# Substitutions in a minibinder against a sigma factor from Propionibacteriaceae

The target is a SigE family RNA polymerase sigma factor from Propionibacteriaceae.

Target sequence: MSTTTDAEFTEFVDADHSYLSRAAYLMVGDRSVAEDLLQEALVRTYRNWRRVQPGMARAYCRRTMLNLTTDRWRRKRFEAPNLTDPDAHTASRSAADYAGVEDRDDIARQLALLNPRERAIVVMRFYSDLSEADVAAELGLPLGTVKSTCHRALQRLRSAAEPTTTGA

Starting binder sequence: SLFEAFQIEAIQEVENKKNPKIKKAIILRYMKILENLYKDFVKANPEDKELYKRLYERSMKKLKKELKEVEKELQ

Modelled complex:
Amino acid sequence: MSTTTDAEFTEFVDADHSYLSRAAYLMVGDRSVAEDLLQEALVRTYRNWRRVQPGMARAYCRRTMLNLTTDRWRRKRFEAPNLTDPDAHTASRSAADYAGVEDRDDIARQLALLNPRERAIVVMRFYSDLSEADVAAELGLPLGTVKSTCHRALQRLRSAAEPTTTGA
Amino acid sequence: SLFEAFQIEAIQEVENKKNPKIKKAIILRYMKILENLYKDFVKANPEDKELYKRLYERSMKKLKKELKEVEKELQ
């Protein structure tokens, strides 16, 4: 029944839009691109609403958004040295795109220290609350690669710890 | 710090919502983010454990306070 589906979808969007929009932005660093990716993912989620298990819409929409993001990176990078290869050149190009993040956005600025693979893993791991195994499945990476990449990313972020400690 | 940044973001997201069930879900999600950050940061950088503990506890306390306010709205 379309009225019940529309009500359920609206409730999902109201609850999760900010979360999904933020995840996309933290991964790509461009507000307009993130909005476009989320809008497409939402359209696909709505079209498949009856097939999505109750409570699984966030996961479905997130996976759809990740696939769209990955496809975008492939198209922009010709041969698309994808998230499976920590290419320094890939990091440089993604860093240039990501350099457009807003200065006041402390989370995005800290994530700008990371290359695209590191950033995707950190966002999926912590912001999206995916296990390392789930991240590996979503990105098509070996589990050991996810573990080592995540570890390295957190070491790079160590120096960004806020000096607001009150240990004095 | 990422802890404070996520905690501030959680409060801002709650302020944009009217439905207290949605507010509660947002806060719980950010509390989980803080827990995961703490565990993995300590594992990756054990020499900074006391710093991460302080940052985590300060931010988590603010989220727990917000959660109590939202739970009053559910009553």

Every structure described here, and every gain, loss or absence of change, is a computational estimate and not a measurement.

(1) The first variant carries two substitutions, S1N and N45L. In the starting design, S1 lies in the loop ahead of helix 1 and makes only slight contact with the target's Q110. N45 lies in the loop after helix 2, where its side chain hydrogen-bonds to the backbone of the target's L154 and rests against Q155 and R158. The complex between the target and the S1N/N45L variant is predicted to bind more tightly than the starting design, so this variant becomes the running best. N1 still has only a light touch, now on D106 and Q110. L45 gives up the hydrogen bond and lies against R158 alone, and the binder's D48 loses its own contact with R158. The modelled contacts are fewer, so they do not explain the gain.

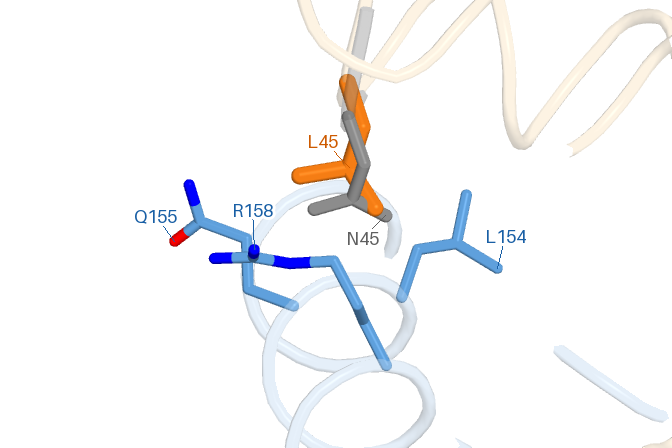
Close-up of N45L, with the old side chain in gray, the new one in orange and the target's L154, Q155 and R158 in blue. These views use one predicted model apiece and draw its polar contacts as dashes; some don't hold up in repeat predictions, and the text doesn't count them.

(2) The next variant combines E9I in helix 1 with K32P in the middle of helix 2. E9 forms a salt bridge with the target's R22 and packs against I107, while K32 lies against D129. Following E9I and K32P, the complex with the target is predicted to be far less stable, and the running best is retained. I9 still covers R22 and I107 but has no charge to offer R22. P32 has no steady contact with the target, and the binder's L2, A5 and R29 lose their contacts with Q110, D106 and Y19 respectively. Proline commonly disrupts the middle of a helix, which may account for part of the loss, although the two substitutions cannot be separated.

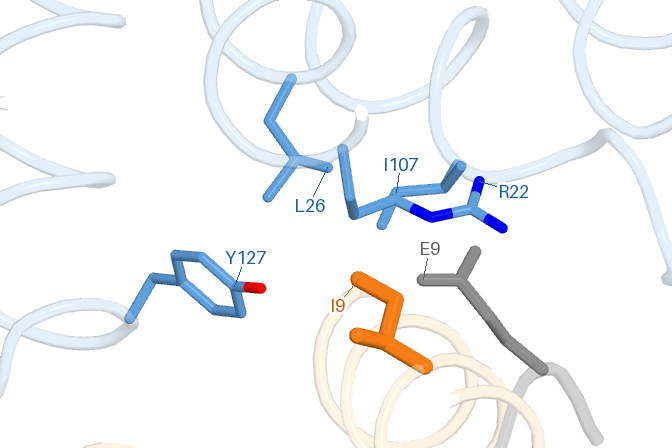
Close-up of E9I, with the target's R22, L26, I107 and Y127.

(3) The binder is now altered by L2Y and Y30W. L2, at the start of helix 1, packs against the target's I107 and Q110; Y30, in helix 2, only grazes Y127. The binder's grip on the target is thereby greatly loosened, according to the prediction, and the running best stands. Neither new side chain is placed with confidence, so no contacts can be compared. Both substitutions add bulk, and one or both larger rings may be hard to accommodate, but this remains an inference.

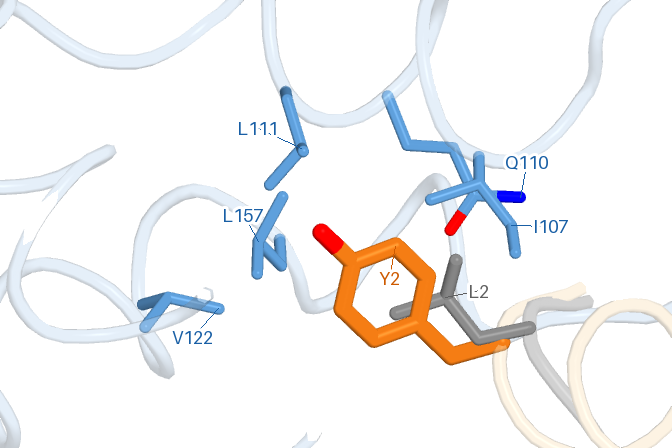
Close-up of L2Y, with the target's I107, Q110, L111, V122 and L157.

(4) Position 2 changes again, this time by L2I, together with F41W in helix 2. L2 packs against I107 and Q110, and F41 against the target's L154 and L157. The predicted outcome of L2I and F41W is a strong destabilization of the complex with the target, and the variant is not carried forward. I2 keeps Q110 but loses I107. W41 keeps both leucines and adds R158. Nearby, the backbone of A44 hydrogen-bonds to H151 while its packing on L154 disappears, L45 reaches Q155, and Y52 reaches R158. The contacts do not explain so large a loss; the extra size of tryptophan may carry a cost that they do not show.

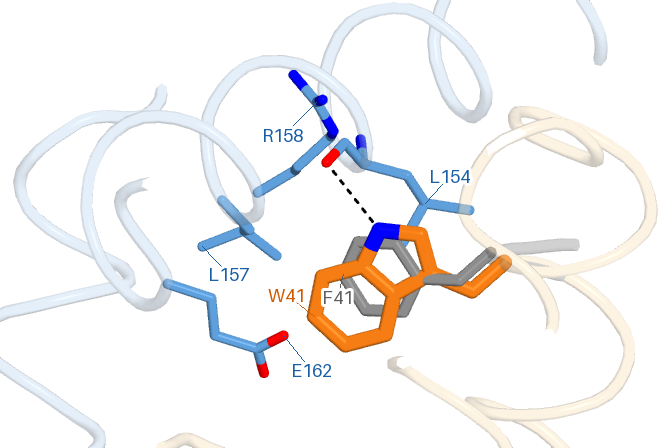
Close-up of F41W, with the target's L154, L157, R158 and E162.

(5) F41W appears again, now paired with E9Q. In the running best, E9 holds R22 through a salt bridge and packs against I107, and F41 covers L154 and L157. The complex between the target and the E9Q/F41W variant is predicted to bind far less tightly than the running best, which is therefore kept. Q9 hydrogen-bonds to R22 and still packs against R22 and I107. The W41 side chain hydrogen-bonds to the backbone of L154 and keeps both leucines. The backbones of N1 and L2 each gain a hydrogen bond to Q110, and L45 reaches Q155. The loss thus comes despite added contacts. One plausible contribution is that neutral glutamine cannot replace the charge pairing of glutamate with R22.

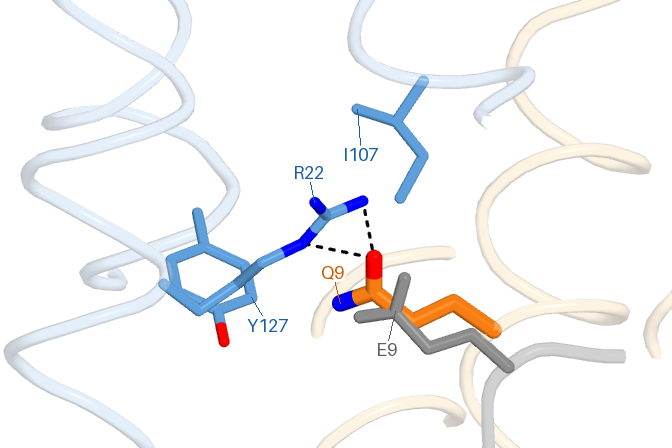
Close-up of E9Q, with the target's R22, I107 and Y127.

(6) This variant joins L2P to D40N. L2 packs against I107 and Q110. D40, in helix 2, forms a salt bridge with the target's R125 and packs against F126. Following L2P and D40N, the complex with the target is predicted to be much less stable, and the running best does not change. Neither new residue has a reliable predicted position. Asparagine is close to aspartate in size but lacks its negative charge, so the salt bridge to R125 cannot form; this is a likely part of the loss, though L2P may contribute as well.

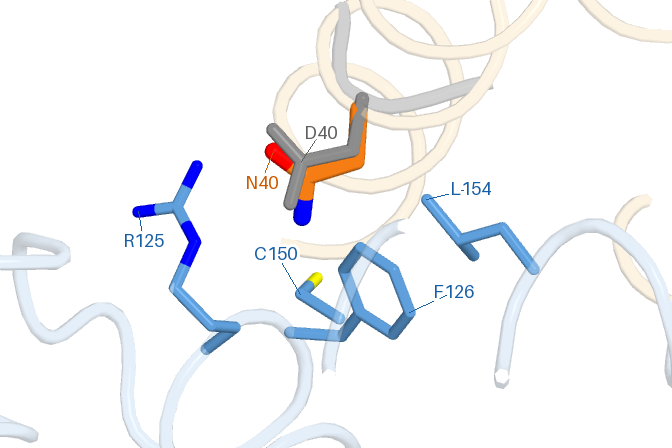
Close-up of D40N, the variant laid onto the earlier design's pose, with the target's R125, F126, C150 and L154.

(7) Here the binder is altered by K32A and D40T, both in helix 2. K32 lies against the target's D129, and D40 pairs with R125 while packing against F126. Its grip on the target is predicted to be loosened by a large margin, so the variant is set aside. The model again gives no dependable placement for the new side chains. Both substitutions remove a charge that faces an opposite charge on the target, which may explain the result without showing which of them matters more.

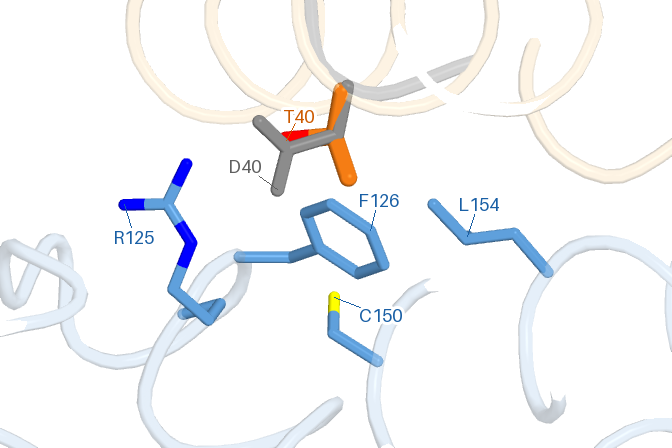
Close-up of D40T, the variant laid onto the earlier design's pose, with the target's R125, F126, C150 and L154.

(8) Two helix 1 positions change together, by A5L and E9I. A5 is a small residue packed against the target's D106 and I107, and E9 bridges to R22 and packs against I107. The predicted outcome of A5L and E9I is a severe destabilization of the complex with the target, and the running best remains in place. The interface is not modelled confidently enough to list new contacts. Isoleucine cannot form the salt bridge with R22, a probable contribution to the loss; whether the larger leucine at position 5 also does harm is left open.

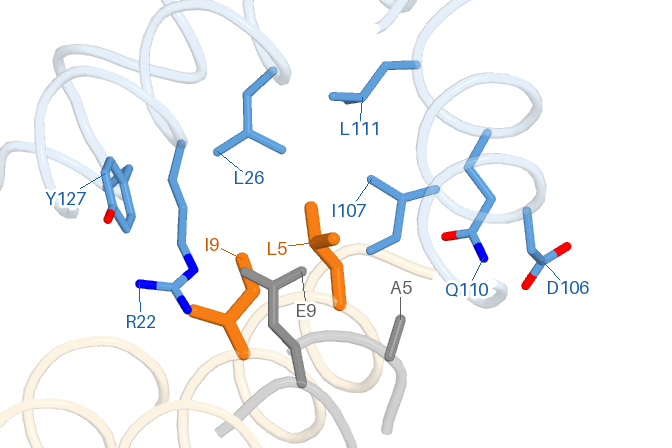
Close-up of A5L and E9I, with the target's R22, L26, D106, I107, Q110, L111 and Y127.

(9) The next variant has a single substitution, F3I. F3 is in helix 1 and makes no steady contact with the target. The complex between the target and the F3I variant is predicted to bind more tightly than the running best, and F3I is carried forward. I3 does not touch the target either. The modelled changes lie elsewhere: the R29 side chain hydrogen-bonds to the backbone of Y127, K32 forms a salt bridge with D129, and the backbone of A44 hydrogen-bonds to Q155. These contacts fit the gain, but how a residue away from the interface brings them about is not evident.

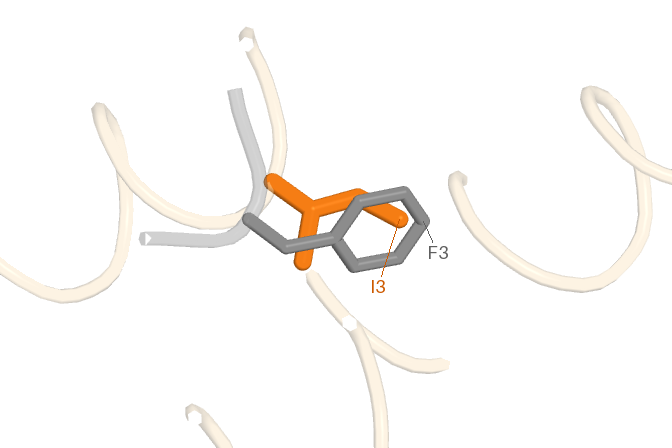
Close-up of F3I, with no target residue close enough to be drawn.

(10) On this new background, L37Y in helix 2 is combined with L45I in the loop that follows. L37 packs against the target's F126, and L45 against Q155 and R158. Following L37Y and L45I, the complex with the target is predicted to be about equally stable, and the running best is kept. Y37 holds F126 and also reaches L154, as does I45, which keeps Q155 and R158. F41 moves from L157 to R158, while F6 loses Y127 and N36 loses F126. Gains and losses may roughly cancel, with both new side chains still offering nonpolar surface.

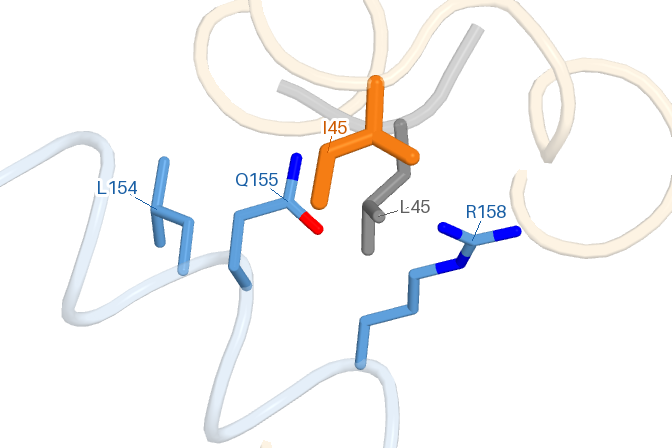
Close-up of L45I, with the target's L154, Q155 and R158.

(11) The binder is altered by F41V alone. F41 packs against L154 and L157. Its grip on the target is predicted to stay about as it was, and the variant does not replace the running best. V41 keeps L154 and loses L157. The smaller side chain is still nonpolar, which probably suits the leucine it continues to cover.

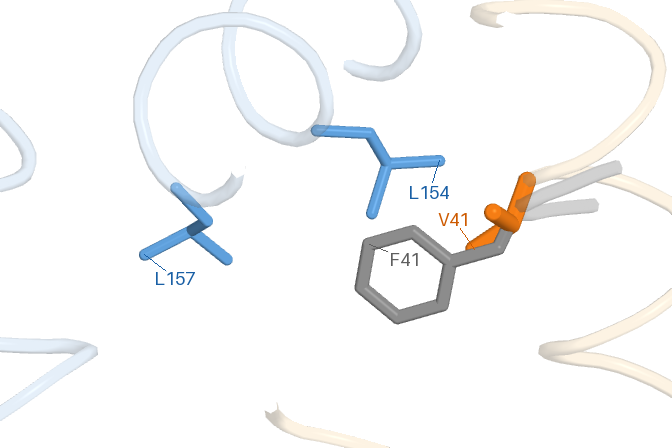
Close-up of F41V, with the target's L154 and L157.

(12) F6M in helix 1 is joined by E47K in the loop after helix 2. F6 packs against the target's I107 and Y127, whereas E47 has no steady contact in the running best. The predicted outcome of F6M and E47K leaves the complex with the target essentially unchanged, and the running best stays. M6 covers the same two residues, and K47 has no steady contact either. The A44 backbone loses its hydrogen bond to Q155. Methionine, like phenylalanine, is nonpolar and sizeable, which may be enough at position 6.

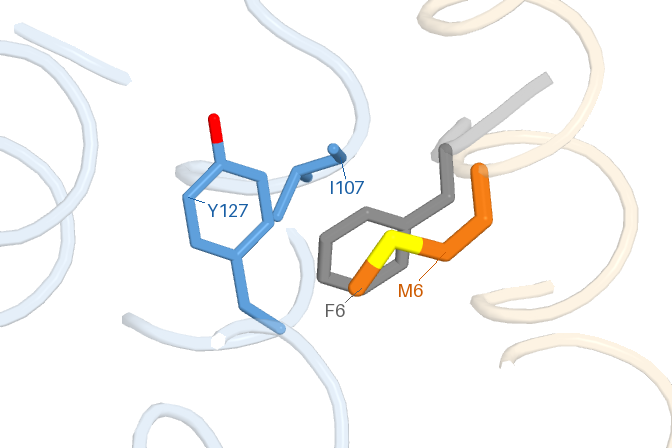
Close-up of F6M, with the target's I107 and Y127.

(13) L37F and A44S both fall in helix 2. L37 packs against F126; A44 packs against H151, and its backbone hydrogen-bonds to Q155. The complex between the target and the L37F/A44S variant is predicted to bind less tightly than the running best, which is retained. F37 covers F126, L154 and L157, and the S44 side chain hydrogen-bonds to H151, but the A44 contacts, including the bond to Q155, are gone. Y30 gains a hydrogen bond to Y127, N36 loses F126, and F41 exchanges L157 for R158. These mixed changes do not settle why the variant is weaker.

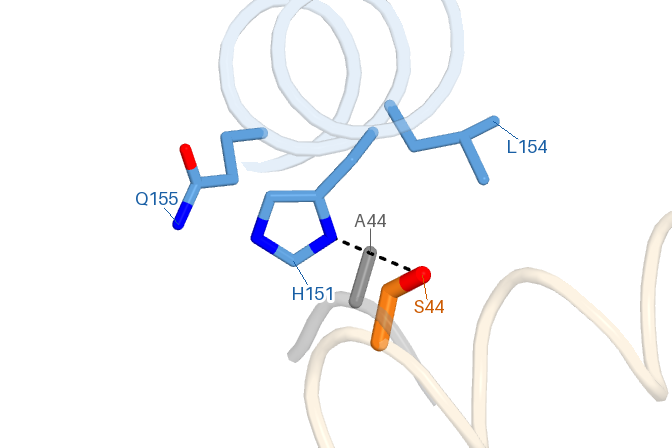
Close-up of A44S, with the target's H151, L154 and Q155.

(14) E13M in helix 1 is paired with L45K. E13 makes only slight contact with the target's Y19 and Y127, while L45 packs against Q155 and R158. Following E13M and L45K, the complex with the target is predicted to be far less stable, and the running best is unchanged. M13 touches S18 and Y127 lightly, and K45 has only a faint contact with R158. Y30 gains a hydrogen bond to Y127, but R29 loses its bond to the Y127 backbone and A44 its packing on H151. Lysine and R158 are both positively charged, and their repulsion is a likely part of the loss.

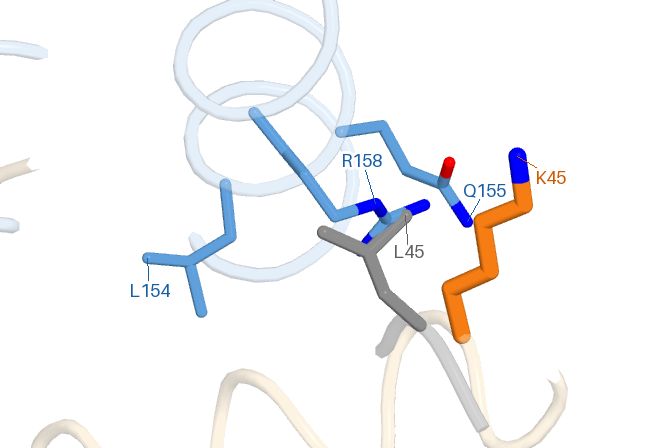
Close-up of L45K, with the target's L154, Q155 and R158.

(15) The binder is altered by L37K and F41Y. L37 packs against F126, and F41 against L154 and L157. Its grip on the target is predicted to be loosened severely, and the running best holds. No trustworthy position is predicted for either new residue. A charged lysine is poorly matched to the aromatic, nonpolar F126, a reasonable explanation in part, although F41Y cannot be cleared.

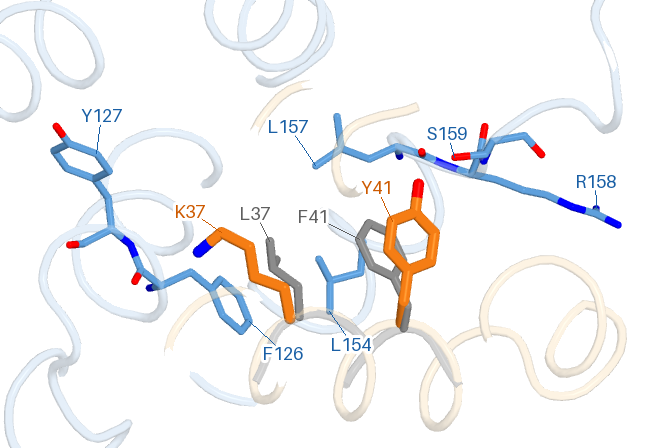
Close-up of L37K and F41Y, the variant laid onto the earlier design's pose, with the target's F126, Y127, L154, L157, R158 and S159.

(16) F6Y in helix 1 is combined with Y52Q in helix 3. F6 packs against I107 and Y127, and the Y52 side chain hydrogen-bonds to the backbone of S159. The predicted outcome of F6Y and Y52Q is a large destabilization of the complex with the target, and the running best is kept once more. Y6 covers the same two residues as F6. Q52 loses the bond to S159 and only brushes R158; the R29 bond to the Y127 backbone and the A44 backbone bond to Q155 also vanish. The lost contact at position 52 may matter, but the effect of F6Y is not isolated.

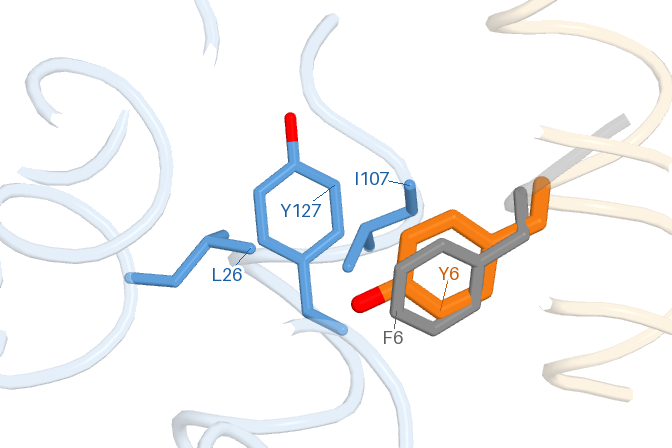
Close-up of F6Y, with the target's L26, I107 and Y127.

The best design overall is therefore the F3I variant, which differs from the starting design by S1N, F3I and N45L and is predicted to bind more tightly than it.

Final binder sequence: NLIEAFQIEAIQEVENKKNPKIKKAIILRYMKILENLYKDFVKALPEDKELYKRLYERSMKKLKKELKEVEKELQ

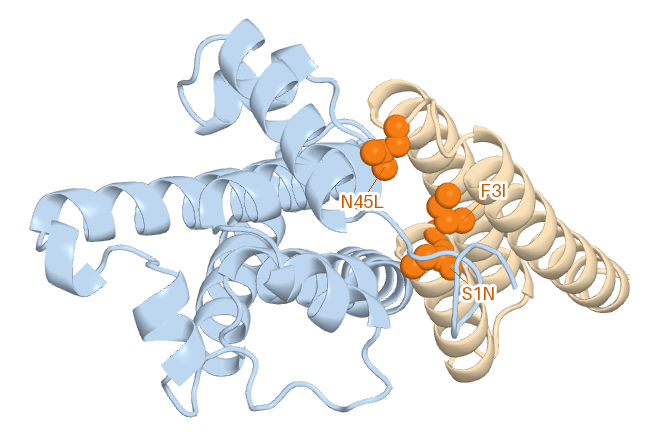
The whole final complex, with the target in pale blue, the binder in pale orange and the side chains that differ from the starting design as orange spheres.

What this target wants from a binder, as far as the predictions go, is a nonpolar core framed by well-placed charges. In helix 1, L2, A5 and F6 cover the region around the target's I107. Every variant that changes L2 or A5 is predicted to be much weaker, always alongside another substitution, so keeping leucine and alanine there is the cautious choice. Position 6 appears to accept methionine; tyrosine is doubtful.

The predictions favor acidic residues at positions 9 and 40, facing R22 and R125, and a lysine at 32, facing D129. Each variant that removes one of these charges is predicted to fare far worse, though never in isolation. Proline at 32 is best avoided.

In helix 2, positions 37 and 41 face F126, L154 and L157 and call for nonpolar side chains. Position 41 tolerates valine on its own, while tryptophan and tyrosine appear only in much weaker variants. Position 37 seems to allow tyrosine, but lysine is a poor prospect. At position 45, beside R158, leucine or isoleucine is favored and a positive charge is not. Y52 is worth keeping for its bond to S159. Finally, F3I shows that a residue with no target contact can still shift the prediction, so positions outside the interface also deserve attention.